Interviewer: The target is the excreted virulence factor EspC, type VII ESX diderm, from Micromonospora. Every structure and ranking we discuss is computed from a predicted interface, and none of it has been confirmed by experiment.

Target sequence: MGRESWLDVDPAGLAGLADRMTGVAERLAAVEWPDSGDLPATAGPDGRPLRDAATRWLDELPRTASELRELAGIVRQVAGSVRTVDEEMAAQLTRLLRDVSDGR

Starting binder, the first parent sequence: SIKKIIKELEKLLKGIGRLEPNIRRFLRILALLLKILRRADRDDKREIKKKIKEVIDEIDDLVEDVEKRVKRMKKEVKKLVRDIKDKDDDD

Backbone model:
């Protein structure tokens, strides 16, 4: 049965962290090439290194955002598990207090 | 401790939150430099290409920093899950 360390864990705080992680992930995933979202296709050979780099970044950032979003989901699941343990501990305390009262 | 893990996650997330607007700002600068490059004469093209390369290097560094921070957050989340399971088992 959890004790002081479970009482120190705040499930609302964990849920808030998960929400902020999701928000940052959405911001990362929304990074796009400015001005229409197209790469500058008309720059010819002079633009090739830039198109290559931009293609790389616009592929890497959504993948990284997906990883962050997955982590947010795990943190949110942990928040739910902590909340469930808190409810079980409260129920146990209620039963204990009832048992003491009845034994009198 | 779980509180220490949460504090580290918050710190890493704040860092990513600062890096993302910088990436967008540098992408905007890069798009502007490309528009200027297309109309520039030969001497100006050389200088603009040099600046474009410098901005590309900056964005590469920023994107790498974001990736490293998310990988570190993954390690912290694994610690979080493990520590929650261990405390449940200790009962």
């Amino acid at each position: 049965m959890g004790r002081e360390s479970w009482l120190d864990v705040d499930p609302a705080g964990l849920a808030g962290l998960a929400d902020r992680m999701t928000g940052v992930a959405e911001r990362l995933a929304a990074v796009e090439w400015p001005d229409s979202g197209d790469l500058p296709a008309t720059a010819g050979p002079d633009g090739r290194p830039l198109r290559d780099a931009a293609t790389r970044w616009l592929d890497e950032l959504p993948r990284t955002a997906s990883e962050l979003r997955e982590l947010a989901g795990i943190v949110r699941q942990v928040a739910g598990s902590v909340r469930t343990v808190d409810e079980e501990m409260a129920a146990q305390l209620t039963r204990l207090l009832r048992d003491v009262s009845d034994g009198r | 401790s779980i509180k220490k893990i949460i504090k580290e996650l918050e710190k890493l997330l704040k860092g990513i939150g600062r890096l993302e607007p910088n990436i967008r700002r540098f992408l905007r600068i890069l798009a502007l430099l490309l528009k200027i490059l297309r109309r520039a004469d030969r001497d100006d093209k050389r200088e603009i290409k040099k600046k474009i390369k410098e901005v590309i290097d900056e964005i590469d560094d920023l994107v790498e920093d974001v990736e490293k921070r998310v990988k570190r957050m993954k390690k912290e989340v694994k610690k979080l899950v493990r520590d929650i399971k261990d405390k449940d088992d200790d009962d």

The first candidate carries E20D in the binder's helix 1. What does that mutation do?

Designer: It ranks far lower than the parent sequence, which stays in place. In the parent, the binder's E20 lies against the target's R27 and L28 and forms a salt bridge with R27. With D20 the model no longer settles on a trustworthy placement, so there are no new contacts to read. Aspartate keeps the negative charge but is shorter, so it probably reaches R27 less well.

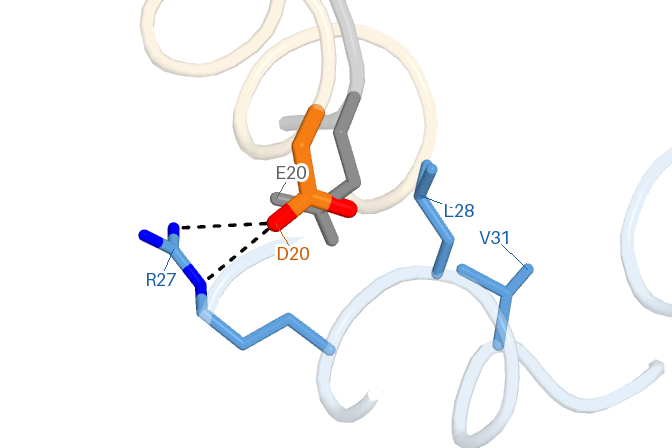
Close-up of E20D, with the old side chain in gray, the new one in orange and the target's R27, L28 and V31 in blue. Throughout, dashed lines are the polar contacts of just the one model drawn; the text follows the consensus of the predictions, so the two can differ.

Interviewer: Next is I84A, near the end of the binder's helix 2. How does trimming that side chain play out?

Designer: It ranks level with the parent sequence, so the parent is kept. I84 rests on the target's V78, whereas A84 touches the target's W6 instead. Nearby, the binder's K87 lets go of the target's S5. Alanine offers less greasy surface, but this end of the helix seems to tolerate the loss, at least in the model.

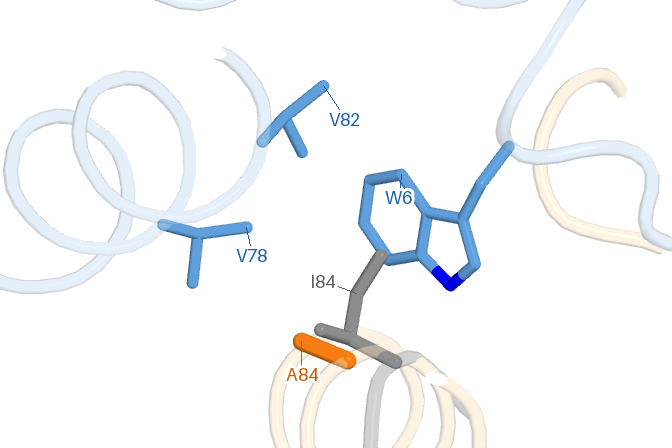
Close-up of I84A, with the target's W6, V78 and V82 drawn.

Interviewer: The following candidate joins two mutations, A31F/V81F, one in each binder helix. Where does it land?

Designer: Far lower, and the parent sequence carries on. A31 sits snugly against the target's W33 and P34, while V81 only grazes the target's I74 and V78. The pair leaves the model without a dependable pose. Phenylalanine is much larger than either residue it replaces, so crowding is a likely cause, but the candidate can't say which position suffers.

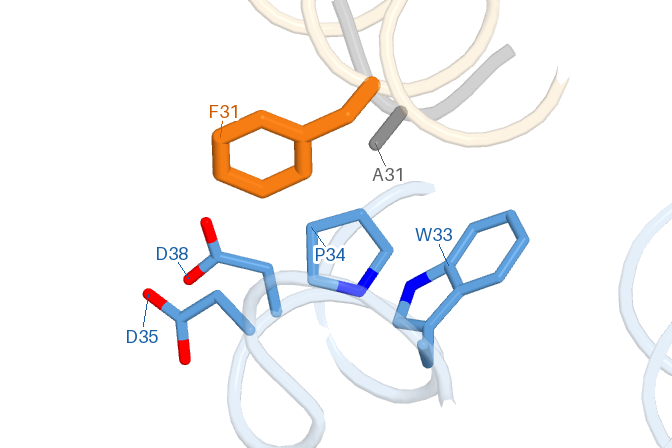
Close-up of A31F, with the target's W33, P34, D35 and D38 drawn.

Interviewer: M73I swaps one hydrophobic residue for another in the binder's helix 2. What happens?

Designer: This candidate ranks far lower, so M73 remains in the parent sequence. M73 touches both M21 and L68 of the target; I73 holds on to L68 but loses M21. Elsewhere, the binder's E10 loses its packing on the target's L17, and L27 loses P34. Isoleucine is shorter and branched, so it probably can't span the same ground as the long, flexible methionine.

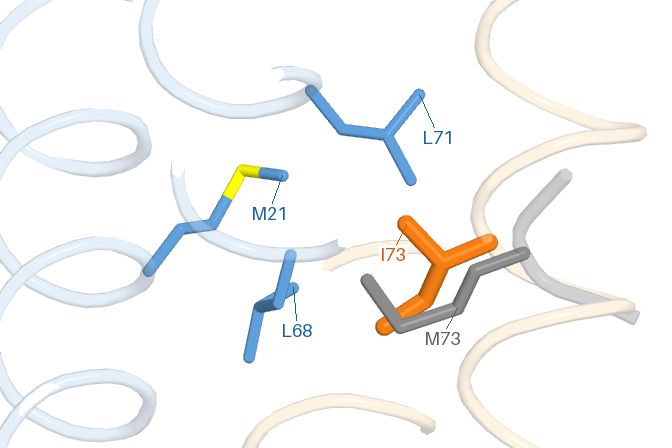
Close-up of M73I, with the target's M21, L68 and L71 drawn.

Interviewer: Then comes E10N/L30D, both in the binder's helix 1. How does that pair rank?

Designer: Far lower than the parent sequence, which is unchanged. E10 packs on the target's L17 and pairs with the positive charge of R20. L30 is buried among the target's W33, L50 and W57. No reliable pose emerges with both mutations present. Placing a charged aspartate in that greasy, aromatic pocket is a plausible reason, though losing the charge at position 10 may contribute, and the two aren't tested apart here.

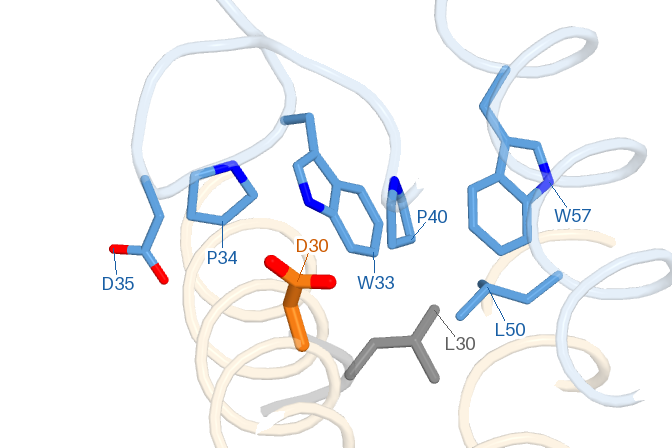
Close-up of L30D, the variant laid onto the earlier design's pose, with the target's W33, P34, D35, P40, L50 and W57 drawn.

Interviewer: V70L/L80V makes one helix 2 side chain bigger and another smaller. What is the result?

Designer: The pair ranks far lower, and the parent sequence holds. The puzzle is how little moves. L70 still touches the target's T64, E67 and L68, just as V70 does, and V80 still sits on V78, as L80 does. The binder's own E67 loses its packing on T64, and K87 loses S5. Those changes don't account for so large a drop, and neither mutation can be singled out.

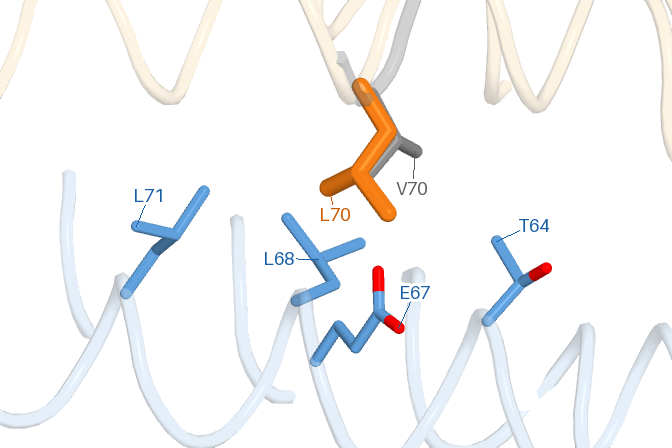
Close-up of V70L, with the target's T64, E67, L68 and L71 drawn.

Interviewer: L9W puts a tryptophan into the binder's helix 1. Does the target accommodate it?

Designer: Not according to the model: the candidate ranks far lower and the parent sequence stays. L9 packs on the target's L17. With W9 the predicted pose can't be trusted, so its contacts are unknown. Tryptophan is hydrophobic too, which points to its bulk as the likelier problem.

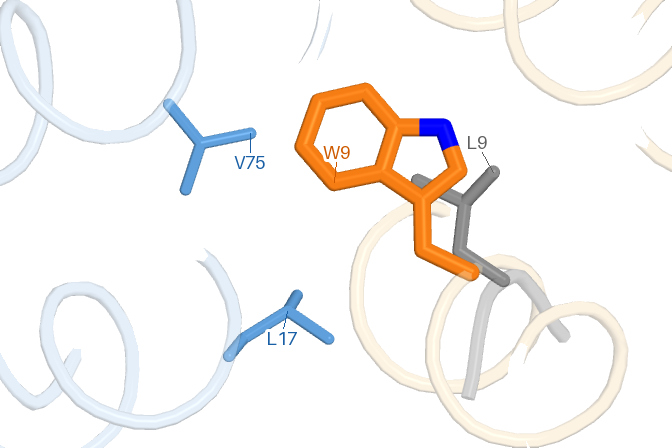
Close-up of L9W, with the target's L17 and V75 drawn.

Interviewer: K3L removes a positive charge near the start of the binder. How does it fare?

Designer: It ranks far lower, so K3 stays in the parent sequence. The binder's K3 lies against D8 of the target, an acidic residue, while L3 makes only glancing contact with it. A lysine suits a negatively charged neighbor and a leucine offers it nothing in return, which is the probable reason.

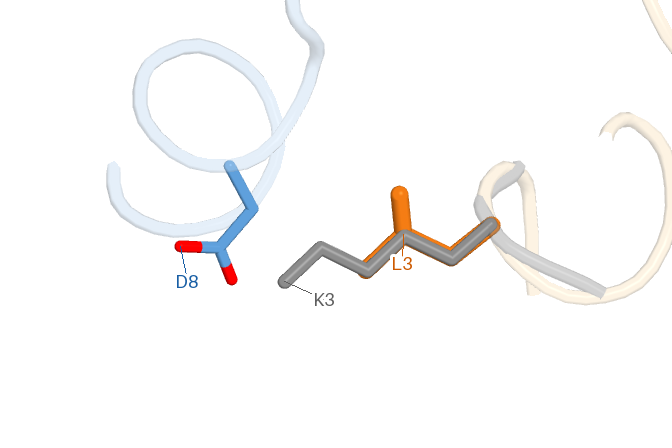
Close-up of K3L, with the target's D8 drawn.

Interviewer: The next candidate is L13T/D88I, with one mutation in helix 1 and one near the end of helix 2. What do the predictions say?

Designer: It ranks higher, and it becomes the new parent sequence. L13 packs on the target's R20, M21, V24 and L68; T13 keeps only R20 and M21. At the other site, D88 merely brushes the target's W6, whereas I88 packs on V85. Some contacts vanish as well: the binder's E67 with T64, V70 with L68, and K87 with S5. A hydrophobic residue facing V85 could be the source of the gain, but the mutations arrive together, so the credit stays unassigned.

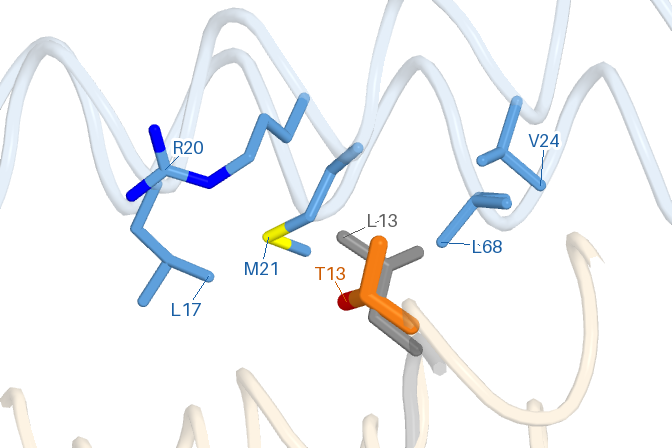
Close-up of L13T, with the target's L17, R20, M21, V24 and L68 drawn.

Interviewer: Working from that new parent, K45R/L80V touches two places in helix 2. Where does it rank?

Designer: About level with the parent sequence, which isn't replaced. K45 has no lasting contact with the target, while R45 forms a salt bridge with D46. In this parent L80 only skims the target's L14 and V75, and V80 only skims V78. A new charge pair at the edge brings no visible gain, and the contacts don't show whether the valine offsets it.

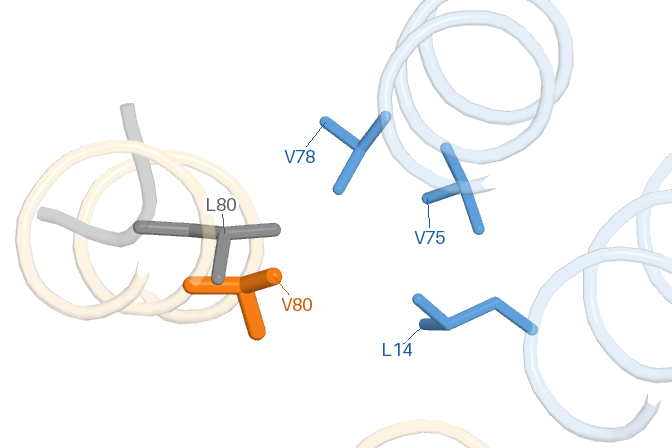
Close-up of L80V, with the target's L14, V75 and V78 drawn.

Interviewer: E10V/M73F returns to two positions we've met. What happens with these side chains?

Designer: This one ranks lower, and the parent sequence remains. V10 keeps the contact with the target's L17 but gives up the salt bridge with R20. F73 holds M21 and L68 and adds L71, while the binder's K85 picks up T94. Losing the charge pair could explain the drop despite the added packing, but the effects of the two mutations aren't separated.

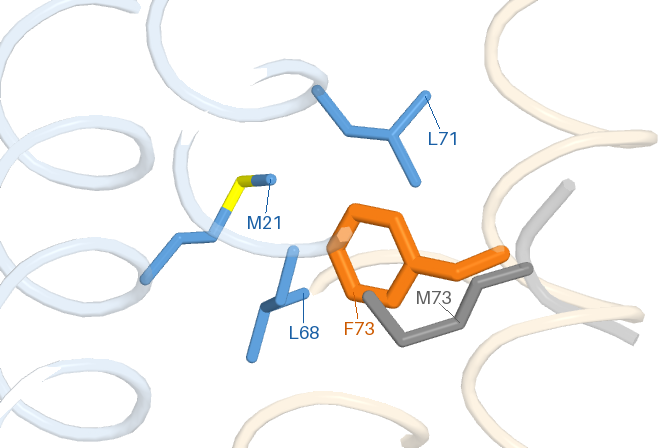
Close-up of M73F, with the target's M21, L68 and L71 drawn.

Interviewer: I2L/E10K goes further at position 10 by reversing the charge. What does the model make of it?

Designer: It ranks level with the parent sequence, which is retained. I2 packs on the target's V9, while L2 only grazes L7. K10 places a positive charge near the target's R20, also positive, where E10 makes a salt bridge. Against that, the binder's K45 gains a salt bridge with D46, and I56 gains packing on A53. Those gains may balance the losses, though the contacts can't prove it.

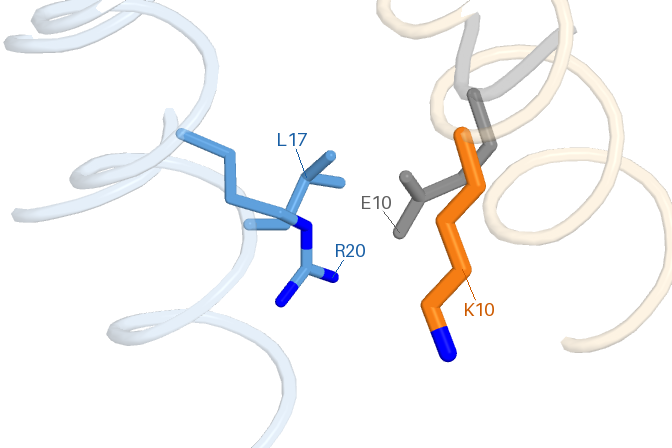
Close-up of E10K, with the target's L17 and R20 drawn.

Interviewer: What about E20P/L34V, both in helix 1?

Designer: The pair ranks far lower, leaving the parent sequence as it is. P20 has no lasting contact with the target, so the packing on R27 and L28 and the salt bridge with R27 all go. V34 only brushes L50, where L34 packs on it. The whole pose shifts, and E10, I16 and I23 of the binder lose the target's L17, L28 and L61 respectively. Proline is a poor fit inside a helix, so it's a strong suspect, but L34V isn't cleared.

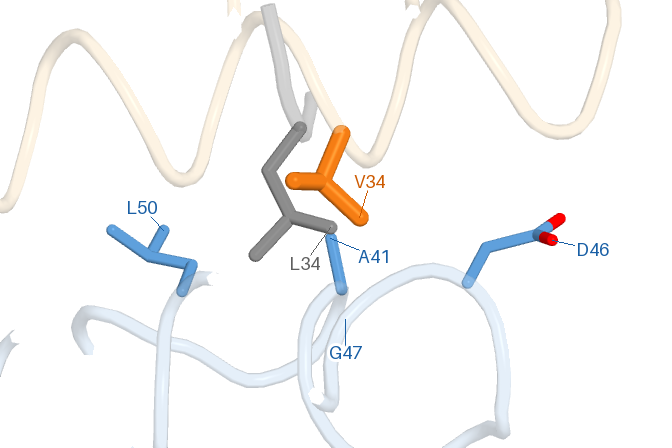
Close-up of L34V, the old binder laid onto the new pose, with the target's A41, D46, G47 and L50 drawn.

Interviewer: L80N puts a polar side chain into helix 2. How does it compare?

Designer: It ranks far lower, and L80 stays in the parent sequence. L80 has only light contact with the target's L14 and V75, and N80 has no steady contact at all. Asparagine's polar group is probably unwelcome beside those hydrophobic residues.

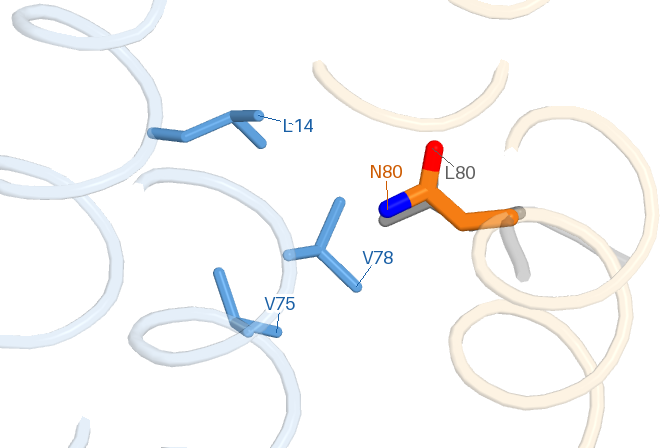
Close-up of L80N, with the target's L14, V75 and V78 drawn.

Interviewer: L34I keeps the size and greasiness and changes only the shape. Is that enough of a difference to matter?

Designer: It is in the model: the candidate ranks lower, and the parent sequence continues. I34 still packs on the target's L50, as L34 does, and the binder's E67 even gains contact with T64. The listed contacts therefore don't explain the loss. Isoleucine's different branching may fit less well, but that is only a guess.

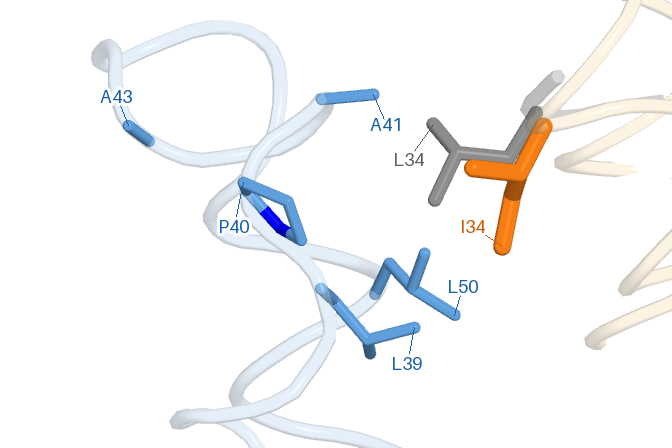
Close-up of L34I, with the target's L39, P40, A41, A43 and L50 drawn.

Interviewer: E20D appears again, now on the newer parent. Does the changed background alter the answer?

Designer: No, it again ranks far lower, and E20 is kept in the parent sequence. E20 still packs on the target's R27 and L28 and pairs with R27, and D20 again leaves the model without a credible pose. The shorter acid seems unable to stand in for glutamate in either background.

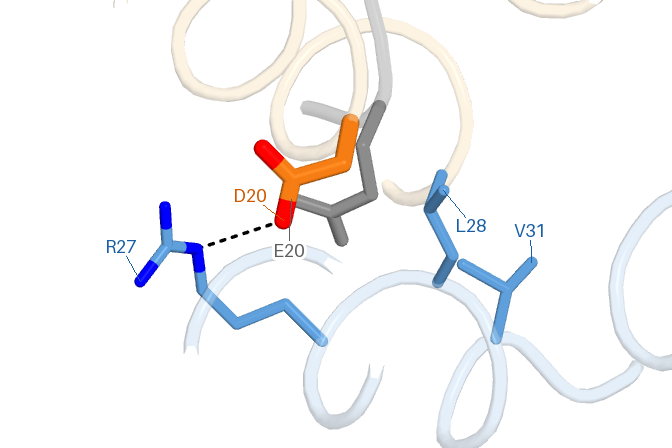
Close-up of E20D in the newer parent, with the target's R27, L28 and V31 drawn.

Interviewer: E67Q neutralizes a charge on the binder's helix 2. What follows?

Designer: It ranks higher and replaces the parent sequence. The binder's E67 sits near the target's E60, two negative charges side by side. Q67 touches E60 and T64 only lightly, so easing that repulsion is the likely benefit. Farther off, the binder's L34 gains A43, and R38 gains a salt bridge with D38 and an H-bond to the backbone of T42. There is a cost: the binder's V70 and K74 lose the target's own E67, which K74 had held by a salt bridge.

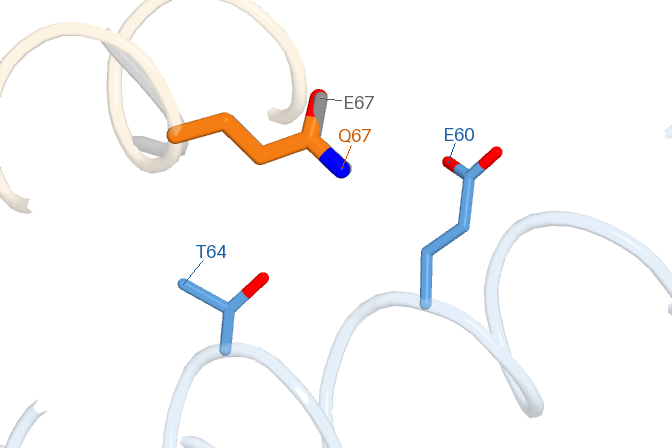
Close-up of E67Q, with the target's E60 and T64 drawn.

Interviewer: Which sequence stands as the overall best?

Designer: The one carrying L13T/D88I and E67Q. It ranks far higher than the starting binder, and its predicted interface is confident.

Final binder: SIKKIIKELEKLTKGIGRLEPNIRRFLRILALLLKILRRADRDDKREIKKKIKEVIDEIDDLVEDVQKRVKRMKKEVKKLVRDIKDKIDDD

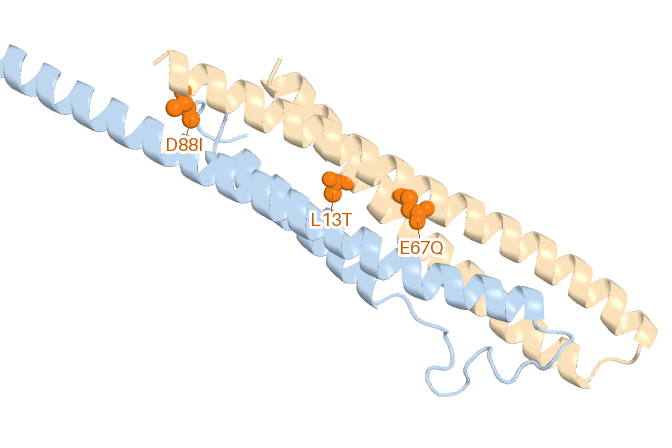
The whole final complex, with the target in pale blue, the binder in pale orange and the side chains that differ from the start as orange spheres.

Interviewer: So what does this target want from a binder?

Designer: The predictions favor two helices with a hydrophobic face and charges placed around it. In helix 1, L27, L30, A31 and L34 cover the target's W33, P34, L50 and W57. L34 looks sensitive even to isoleucine, while A31 probably needs to stay small and L30 greasy, though those last two were tested only in pairs. L9, against L17, calls for a hydrophobic residue no bulkier than the site allows.

In helix 2, I56, I59 and V63 gather around W57, while M73 reaches M21 and L68. Isoleucine is a poor substitute at 73, and phenylalanine there is unproven. L80 should stay hydrophobic: asparagine fares badly, and valine gives mixed results in combinations. I84 is more forgiving, and I88 suits V85, although its share of the gain is unsettled.

Interviewer: And the charges?

Designer: E20 is the clearest requirement, a full-length acid for the target's R27. K3 suits D8, and K35, R38, K45 and K49 suit the acidic stretch of D35, D38 and D46. E10 pairs with R20, but that pairing looks less essential, since lysine there ranks level alongside I2L. Near the target's E60, the predictions favor neutral glutamine over another acid. The things to avoid are a shortened E20, polar residues in the greasy core, oversized side chains in tight spots and like charges facing each other.